# A nanobody against a fly glutaredoxin-like protein

The target is glutaredoxin-like protein C5orf63 homolog isoform X2 from Sophophora, possibly a single domain of it: MKLNILRYTELPPGHVLPILTLYTKEPCPLCDDLVAQLEDKFAGQFELKKVFIDKKENVRYLRLFRHDIPVLFFNGQFLCMHRLNEDALTERLAAFKNDMEASQMD

The starting binder is a nanobody (VHH): QVQLQESGGGLVQPGGSLRLSCAASGSILRILEMGWYRQTPGNQRELVATIYSDGGIEYADSLKGRFTISRENAENTVYLQMNSLKPEDTAIYYCKYLVITESLYQSSYWGQGTQVTVSS

Predicted complex (target, then binder):
């Protein structure tokens, strides 16, 4: 058995922003536009993680998304591709907040 | 919500050929990959071939060009042409689709499996 010192994830209880994962590359003007819209309209409501699909370690995502970037996931689940879907993101954020409130009541 | 229909399996003599097909139906927004796996009793499913959404193709190393994966341009159907079949190719063959559904989630779907038997 090998000890994997990189298999830890520590998030404070009750202090969690949803994670938006953006599949992107450089250059990608549509990706830049989507990020600008996120910062303009949803600032403070998410943590953004970028995955650059043209890097060697990301070849699987290149094969999946090469022709579809920007691709955005919300907490590991698909949200939208090509352009930001503001209504879908608003719904996912509302559901996330409700789930956190329900968990605290239970 | 997504259903896969496999066909084309059966009994064939060594050296023979079979063509498997797998059609997907249901509420599909985007197909990210489609492919074929096979399984013998007591073993895990193993990759045979996959087509990715960018058109990239991957084959298991052991097949040595005897198998060809392809897709129908009208969408939602993947094929496996198996030539020069050998007894060790005997297995249940499963198709697999990775999709984004119209409900906006990523999911994998598997076919029911089709038996391929190669014997003299």
């Amino acid at each position: 058995m090998k000890l994997n010192i990189l298999r830890y994830t520590e998030l404070p209880p009750g202090h969690v922003l949803p994670i938006l994962t953006l599949y992107t590359k450089e250059p990608c003007p549509l990706c830049d536009d989507l990020v600008a819209q996120l910062e303009d309209k949803f600032a403070g409501q998410f943590e953004l993680k970028k995955v650059f699909i043209d890097k060697k370690e990301n070849v699987r995502y290149l094969r999946l998304f090469r022709h579809d970037i920007p691709v955005l996931f919300f907490n590991g689940q698909f949200l939208c591709m090509h352009r930001l879907n503001e209504d879908a993101l608003t719904e996912r954020l509302a559901a996330f907040k409700n789930d956190m409130e329900a968990s605290q009541m239970d | 919500q997504v259903q896969l229909q496999e066909s084309g399996g059966g009994l064939v003599q060594p050296g023979g050929s079979l063509r498997l097909s797998c059609a997907a139906s249901g509420s599909i927004l985007r197909i990210l990959e489609m492919g074929w796996y096979r399984q013998t009793p007591g073993n895990q499913r193993e990759l045979v071939a996959t087509i990715y959404s960018d058109g990239g193709i991957e084959y298991a190393d052991s097949l040595k060009g005897r198998f060809t994966i392809s897709r129908e341009n009208a969408e939602n159907t993947v094929y496996l042409q198996m030539n020069s079949l050998k007894p060790e190719d005997t297995a249940i063959y499963y198709c697999k689709y990775l999709v984004i559904t119209e409900s906006l989630y990523q999911s994998s779907y598997w076919g029911q499996g089709t038996q391929v038997t190669v014997s003299s």

The target site includes helical residues R60 and L62 to F65, loop residues L3, R66 and D68, and strand residues F73, Q77, F78 and M81. All structures and binding effects here are computed, not measured. Numbering is sequential along each chain. Each candidate mutates the parent, the best binder so far, and is compared with it.

## CDR1 and the neighbouring loops

Problem: The first candidate changes L to E at position 32 (CDR1) and L to V at position 104 (CDR3). L32 rests on target F65, while L104 lies against F78 and makes a backbone hydrogen bond to target R92. What follows?

Solution: The pair is expected to hurt badly, and no reliable pose emerges. A charge beside an aromatic ring may be costly, and valine has less reach than leucine.

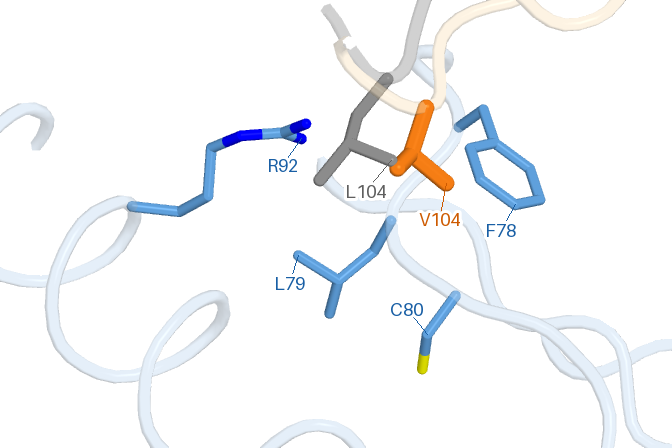
L to V at position 104 on the parent's pose, near target F78 and R92, with the old side chain gray, the new orange and the target blue. Here and below, any dashes link polar atoms that lie close in one sampled model; the text counts only contacts that most of the models share.

Problem: Binder R30 forms a salt bridge with target D68 and touches M81, L32 meets F65, and Y52 (CDR2) lies against R63. What about R to S at position 30, L to F at position 32 and Y to S at position 52?

Solution: These are expected to hurt severely. The binder's placement is uncertain, but the small serines probably give up both charge pairing and packing.

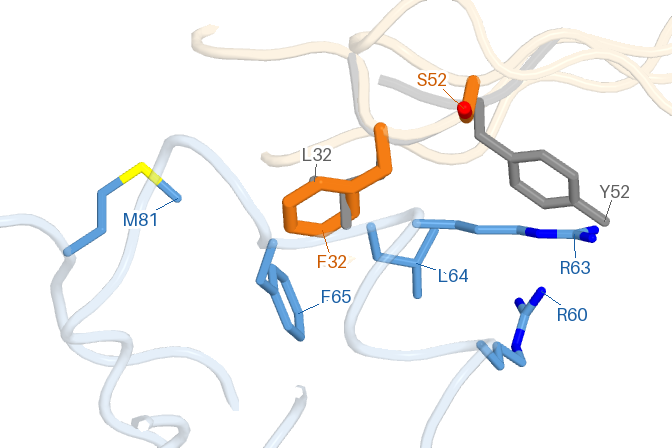
L to F at position 32 and Y to S at position 52 on the parent's pose, near target R63 and F65.

Problem: Consider L to S at position 29, S to R at position 53 and D to S at position 54. L29 grazes target F78, and S53 hydrogen-bonds to the backbone of R63 and L64. D54 packs against target R63 and R66, with a backbone hydrogen bond to the former and a salt bridge to the latter. Better or worse?

Solution: The set is expected to hurt greatly, with no dependable pose. Losing an acid and gaining a base plausibly suits this arginine-rich patch poorly.

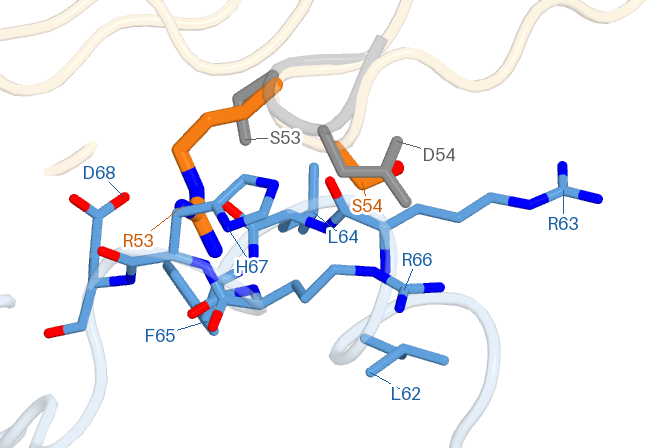
S to R at position 53 and D to S at position 54 on the parent's pose, beside target L62 to D68.

Problem: L29 only brushes target F78, and binder S108 (CDR3) has no stable contact. What do L to F at position 29 and S to D at position 108 do?

Solution: They are expected to help, and this candidate becomes the parent. F29 packs against target M81, perhaps because the ring reaches more nonpolar surface. D108 has no stable contact either, though an indirect contribution remains possible.

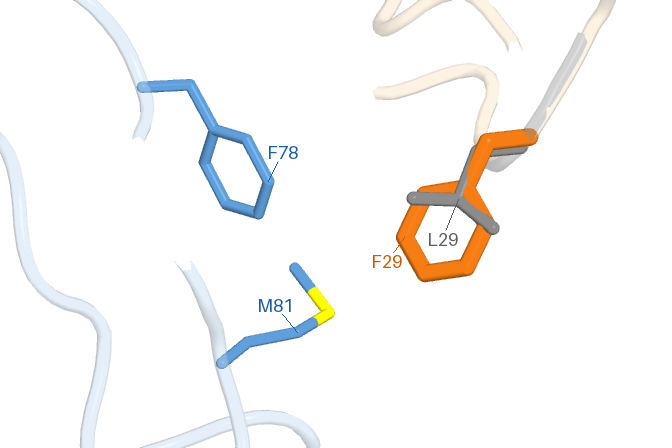
L to F at position 29, with target F78 and M81.

## CDR2 and the target helix

Problem: Binder Y52 lies on target R63, S53 now packs against L64, and D54 holds R63 and R66. How do Y to W at position 52, S to K at position 53 and D to Q at position 54 fare?

Solution: They are expected to hurt heavily, and the pose becomes unreliable. The loop grows bulkier and more positive, a likely mismatch with the target's arginines.

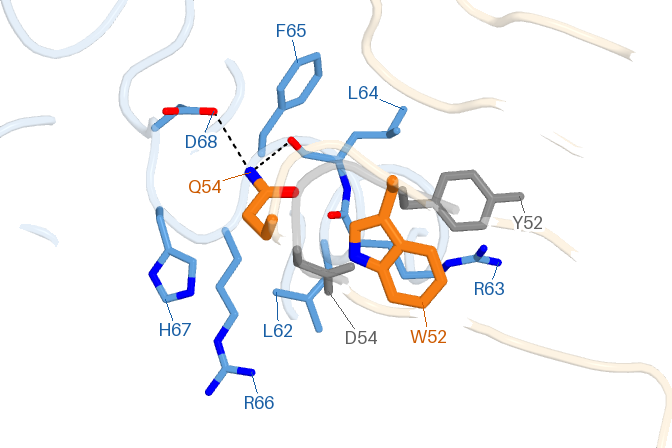
Y to W at position 52 and D to Q at position 54, beside target L62 to D68.

Problem: S53 touches target L64, and binder Q106 (CDR3) rests on F73. What comes of S to K at position 53 with Q to I at position 106?

Solution: This is expected to hurt. K53 forms a salt bridge with target D68, and I106 packs on L3 and F73. However, the binder shifts: R30 loses D68, F29 leaves M81, D54 loses its backbone bond to R63, and binder K96 nears the like-charged target R60. The new salt bridge may merely displace the old one.

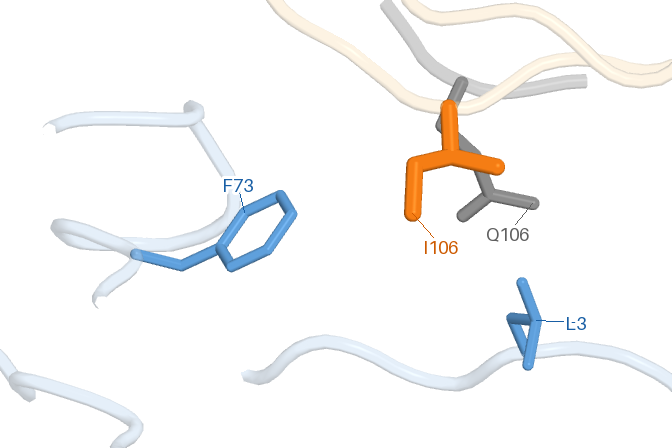
Q to I at position 106, the parent overlaid on the new pose, with target L3 and F73.

Problem: Starting again from S53 on target L64 and Q106 on F73, what about S to R at position 53 with Q to I at position 106?

Solution: This too is expected to hurt. R53 pairs with target D68, and I106 again covers L3 and F73. The contacts do not clearly explain the loss, though a long base may fit poorly where serine sat.

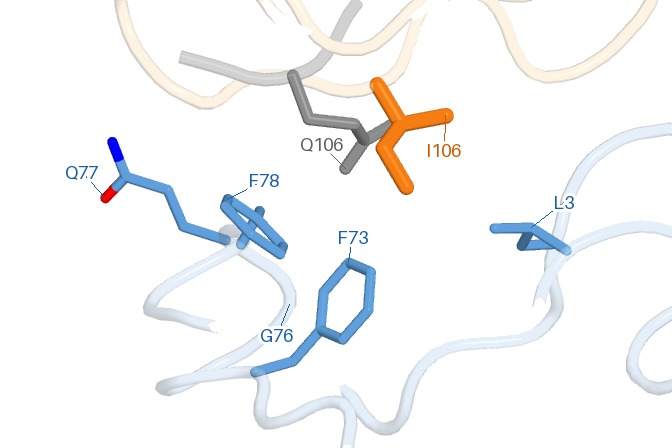
Q to I at position 106, with target L3, F73 and F78.

Problem: Binder L32 contacts target F65, and Y52 contacts R63. Do L to F at position 32 and Y to K at position 52 suit them?

Solution: The mutations are expected to hurt sharply, leaving no trustworthy pose. Lysine may repel the arginine that tyrosine lay against, and phenylalanine may crowd the helix.

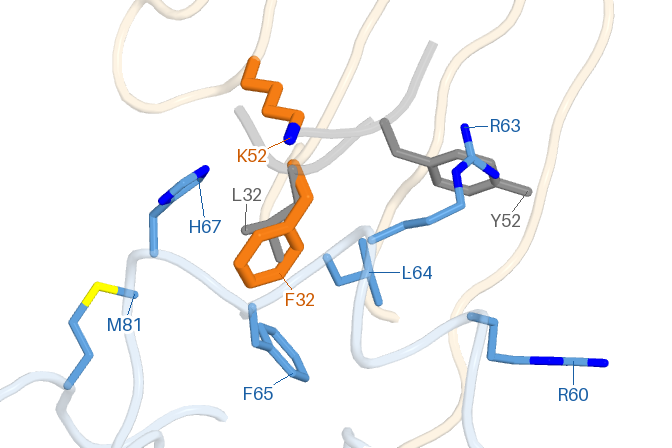
L to F at position 32 and Y to K at position 52, near target R63 and F65.

Problem: Binder E33 (CDR1) and E58 (CDR2) form salt bridges with target R60 and R63, respectively. What happens with E to T at position 33 and E to I at position 58?

Solution: Together they are expected to hurt a great deal. No pose is convincing, probably because neither replacement can balance an arginine's charge.

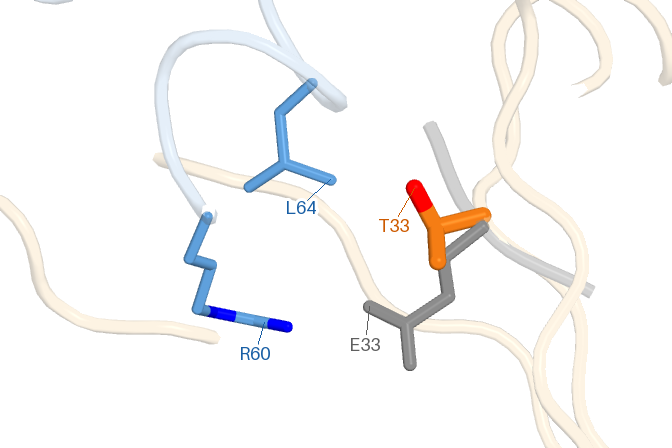
E to T at position 33 on the parent's pose, with target R60 and L64.

Problem: L32 sits on target F65, and D54 grips R63 and R66. What is the effect of L to V at position 32 and D to N at position 54?

Solution: Though conservative, they are expected to hurt badly, and docking is uncertain. Asparagine keeps aspartate's shape without its charge, which suggests the R66 salt bridge matters, but the shorter valine could also be responsible.

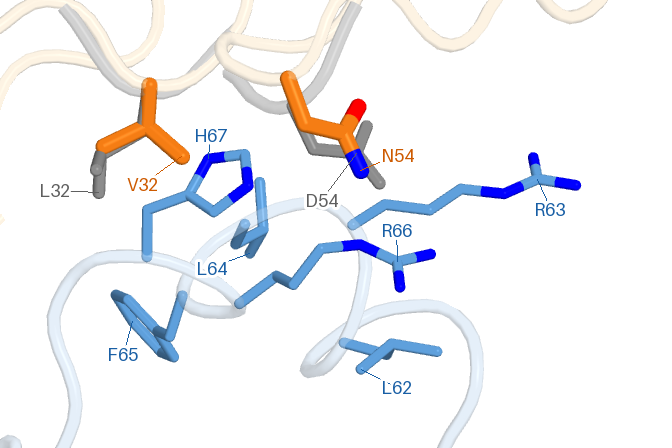
L to V at position 32 and D to N at position 54 on the parent's pose, near target F65 and R66.

Problem: Besides D54 on target R63 and R66, the parent has CDR3 residues L98 on L64 and Y105 on Q77. What about D to N at position 54, L to K at position 98 and Y to L at position 105?

Solution: The trio is expected to hurt severely, without a credible pose. Likely costs are the missing acid and a new charge beside nonpolar target L64.

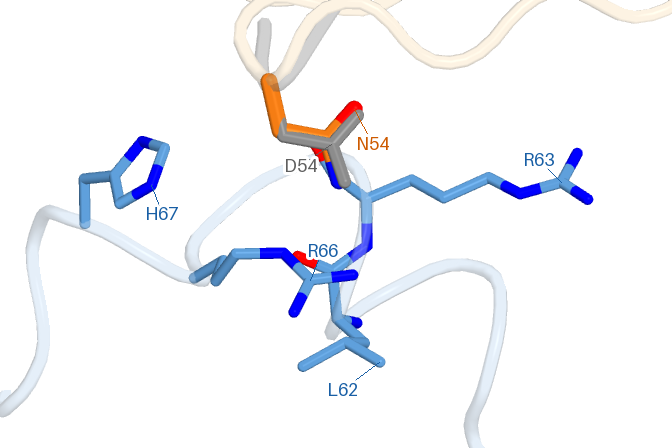
D to N at position 54 on the parent's pose, with target R63 and R66.

## CDR3 and the target's strand residues

Problem: Binder Y52, L104 and Q106 pack on target R63, F78 and F73, respectively. How do Y to N at position 52, L to K at position 104 and Q to A at position 106 compare?

Solution: They are expected to hurt greatly. N52 hydrogen-bonds to target R63's backbone, K104 packs on F78 and bonds with it backbone to backbone, and A106 touches L6 and F73. But the binder moves, losing F29 on M81, S53 on L64 and D54's backbone bond to R63. Those losses may outweigh the gains.

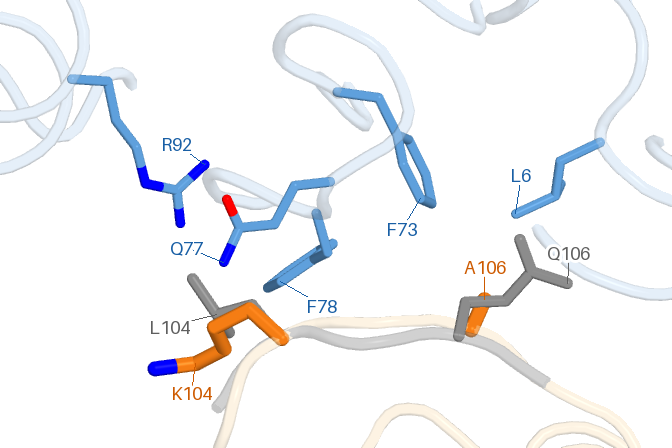
L to K at position 104 and Q to A at position 106, the parent overlaid on the new pose, near target F73 and F78.

Problem: D54 engages target R63 and R66, while Q106 rests on F73. What do D to E at position 54 and Q to S at position 106 bring?

Solution: The pair is expected to hurt heavily. S106 hydrogen-bonds to target Q77 instead of packing on F73. E54 retains only packing on R63, and F29 leaves M81. The acid's length seems to matter as well as its charge.

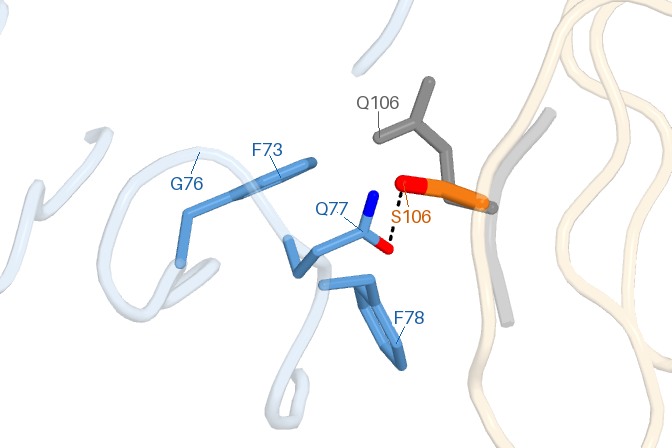
Q to S at position 106, with target F73 and Q77.

Problem: With L32 on target F65 and D54 on R63 and R66, what results from L to W at position 32 and D to E at position 54?

Solution: This is expected to hurt sharply. W32 spreads over target F65, V71, F73 and F78 and hydrogen-bonds to D68. Yet E54 again misses the R66 salt bridge, and binder S53 and L98 stop packing on L64. The wider contact apparently cannot compensate.

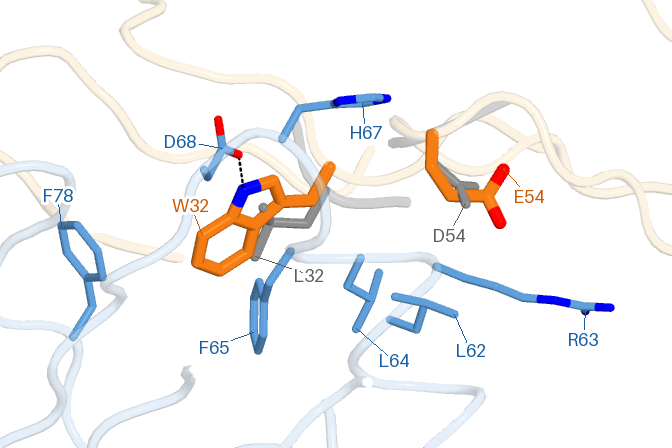
L to W at position 32 and D to E at position 54, near target R63, F65 and F78.

Problem: Binder G56 (CDR2) has no stable contact, L104 packs on target F78, and Q106 on F73. What about G to S at position 56, L to G at position 104 and Q to I at position 106?

Solution: These are expected to help, and all pass into the new parent. S56 grazes target R63, G104 makes a backbone-to-backbone hydrogen bond with F78, and I106 packs on L3 and F73. Binder L32 trades F65 for L64, which E33 also touches as L98 loosens. CDR3 may fit the strand better, though no single mutation can be credited.

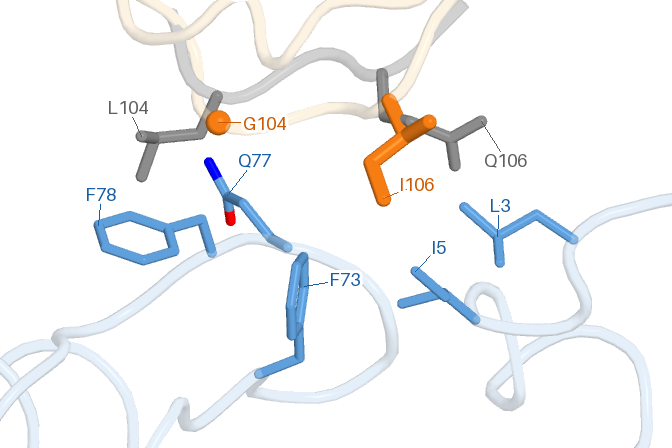
L to G at position 104 and Q to I at position 106, the parent overlaid on the new pose, near target L3, F73 and F78.

## Around target L64

Problem: Y52 packs on target R63, S53 touches L64 and hydrogen-bonds to its backbone, and S56 skims R63. How do Y to W at position 52, S to L at position 53 and S to T at position 56 fare?

Solution: They are expected to hurt badly. W52 packs on target R63 and L64, and T56 on R63, but L53 makes only glancing contact and E33 leaves L64. Losing serine's hydrogen bond is a plausible cause.

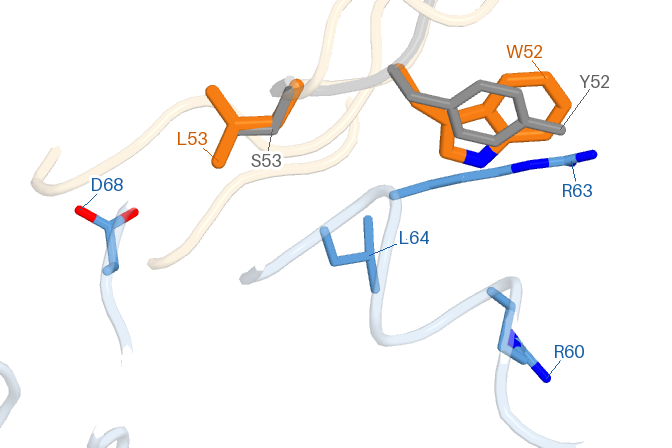
Y to W at position 52 and S to L at position 53, with target R63, L64 and D68.

Problem: Binder F29 now packs on target F78, while L98 brushes L3, R60 and L64. What follows F to Y at position 29 and L to K at position 98?

Solution: The combination is expected to hurt. Y29 keeps F78, but K98 finds no stable partner, E33 loses its salt bridge to target R60, and I106 leaves L3. The extra positive charge near R60 may be disruptive.

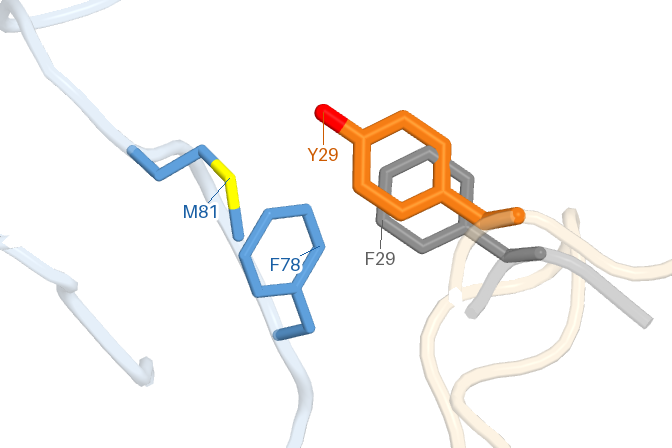
F to Y at position 29, with target F78 and M81.

## What the target wants

The best design carries F29, S56, G104, I106 and D108. Its modelled interface is confident, and it is predicted to bind far better than the start: QVQLQESGGGLVQPGGSLRLSCAASGSIFRILEMGWYRQTPGNQRELVATIYSDGSIEYADSLKGRFTISRENAENTVYLQMNSLKPEDTAIYYCKYLVITESGYISDYWGQGTQVTVSS

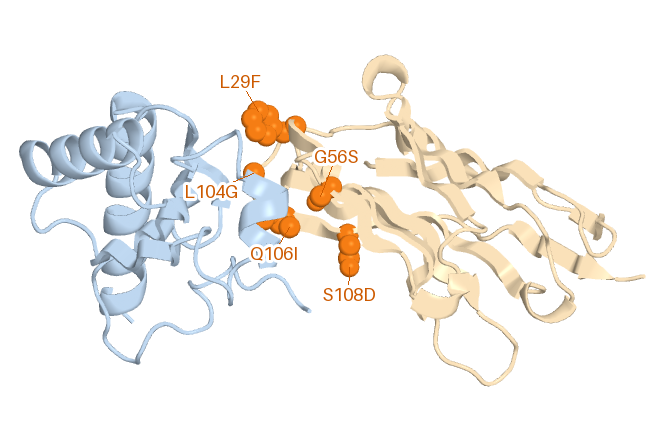
The whole complex, target pale blue and binder pale orange, with side chains that differ from the start as orange spheres.

Mutations always come in groups, so these preferences are inferences. Along the helix and adjoining loop, the predictions favor complementary charges: binder E33 for target R60, D54 for R66, and R30 for D68. They also favor Y52 against target R63, with small, hydrogen-bonding S53 and medium-sized, nonpolar L32 at target L64.

On the strand side, they favor binder F29 and I100 on target F78, G104 pairing with its backbone, Y105 on Q77, and hydrophobic I106 on L3 and F73.

They disfavor designs that neutralize or lengthen binder D54, remove E33 and E58 together, enlarge S53, replace L32 or Y52, or put lysine at 98. New contacts tend not to pay when the established ones around target R60 to D68 are lost.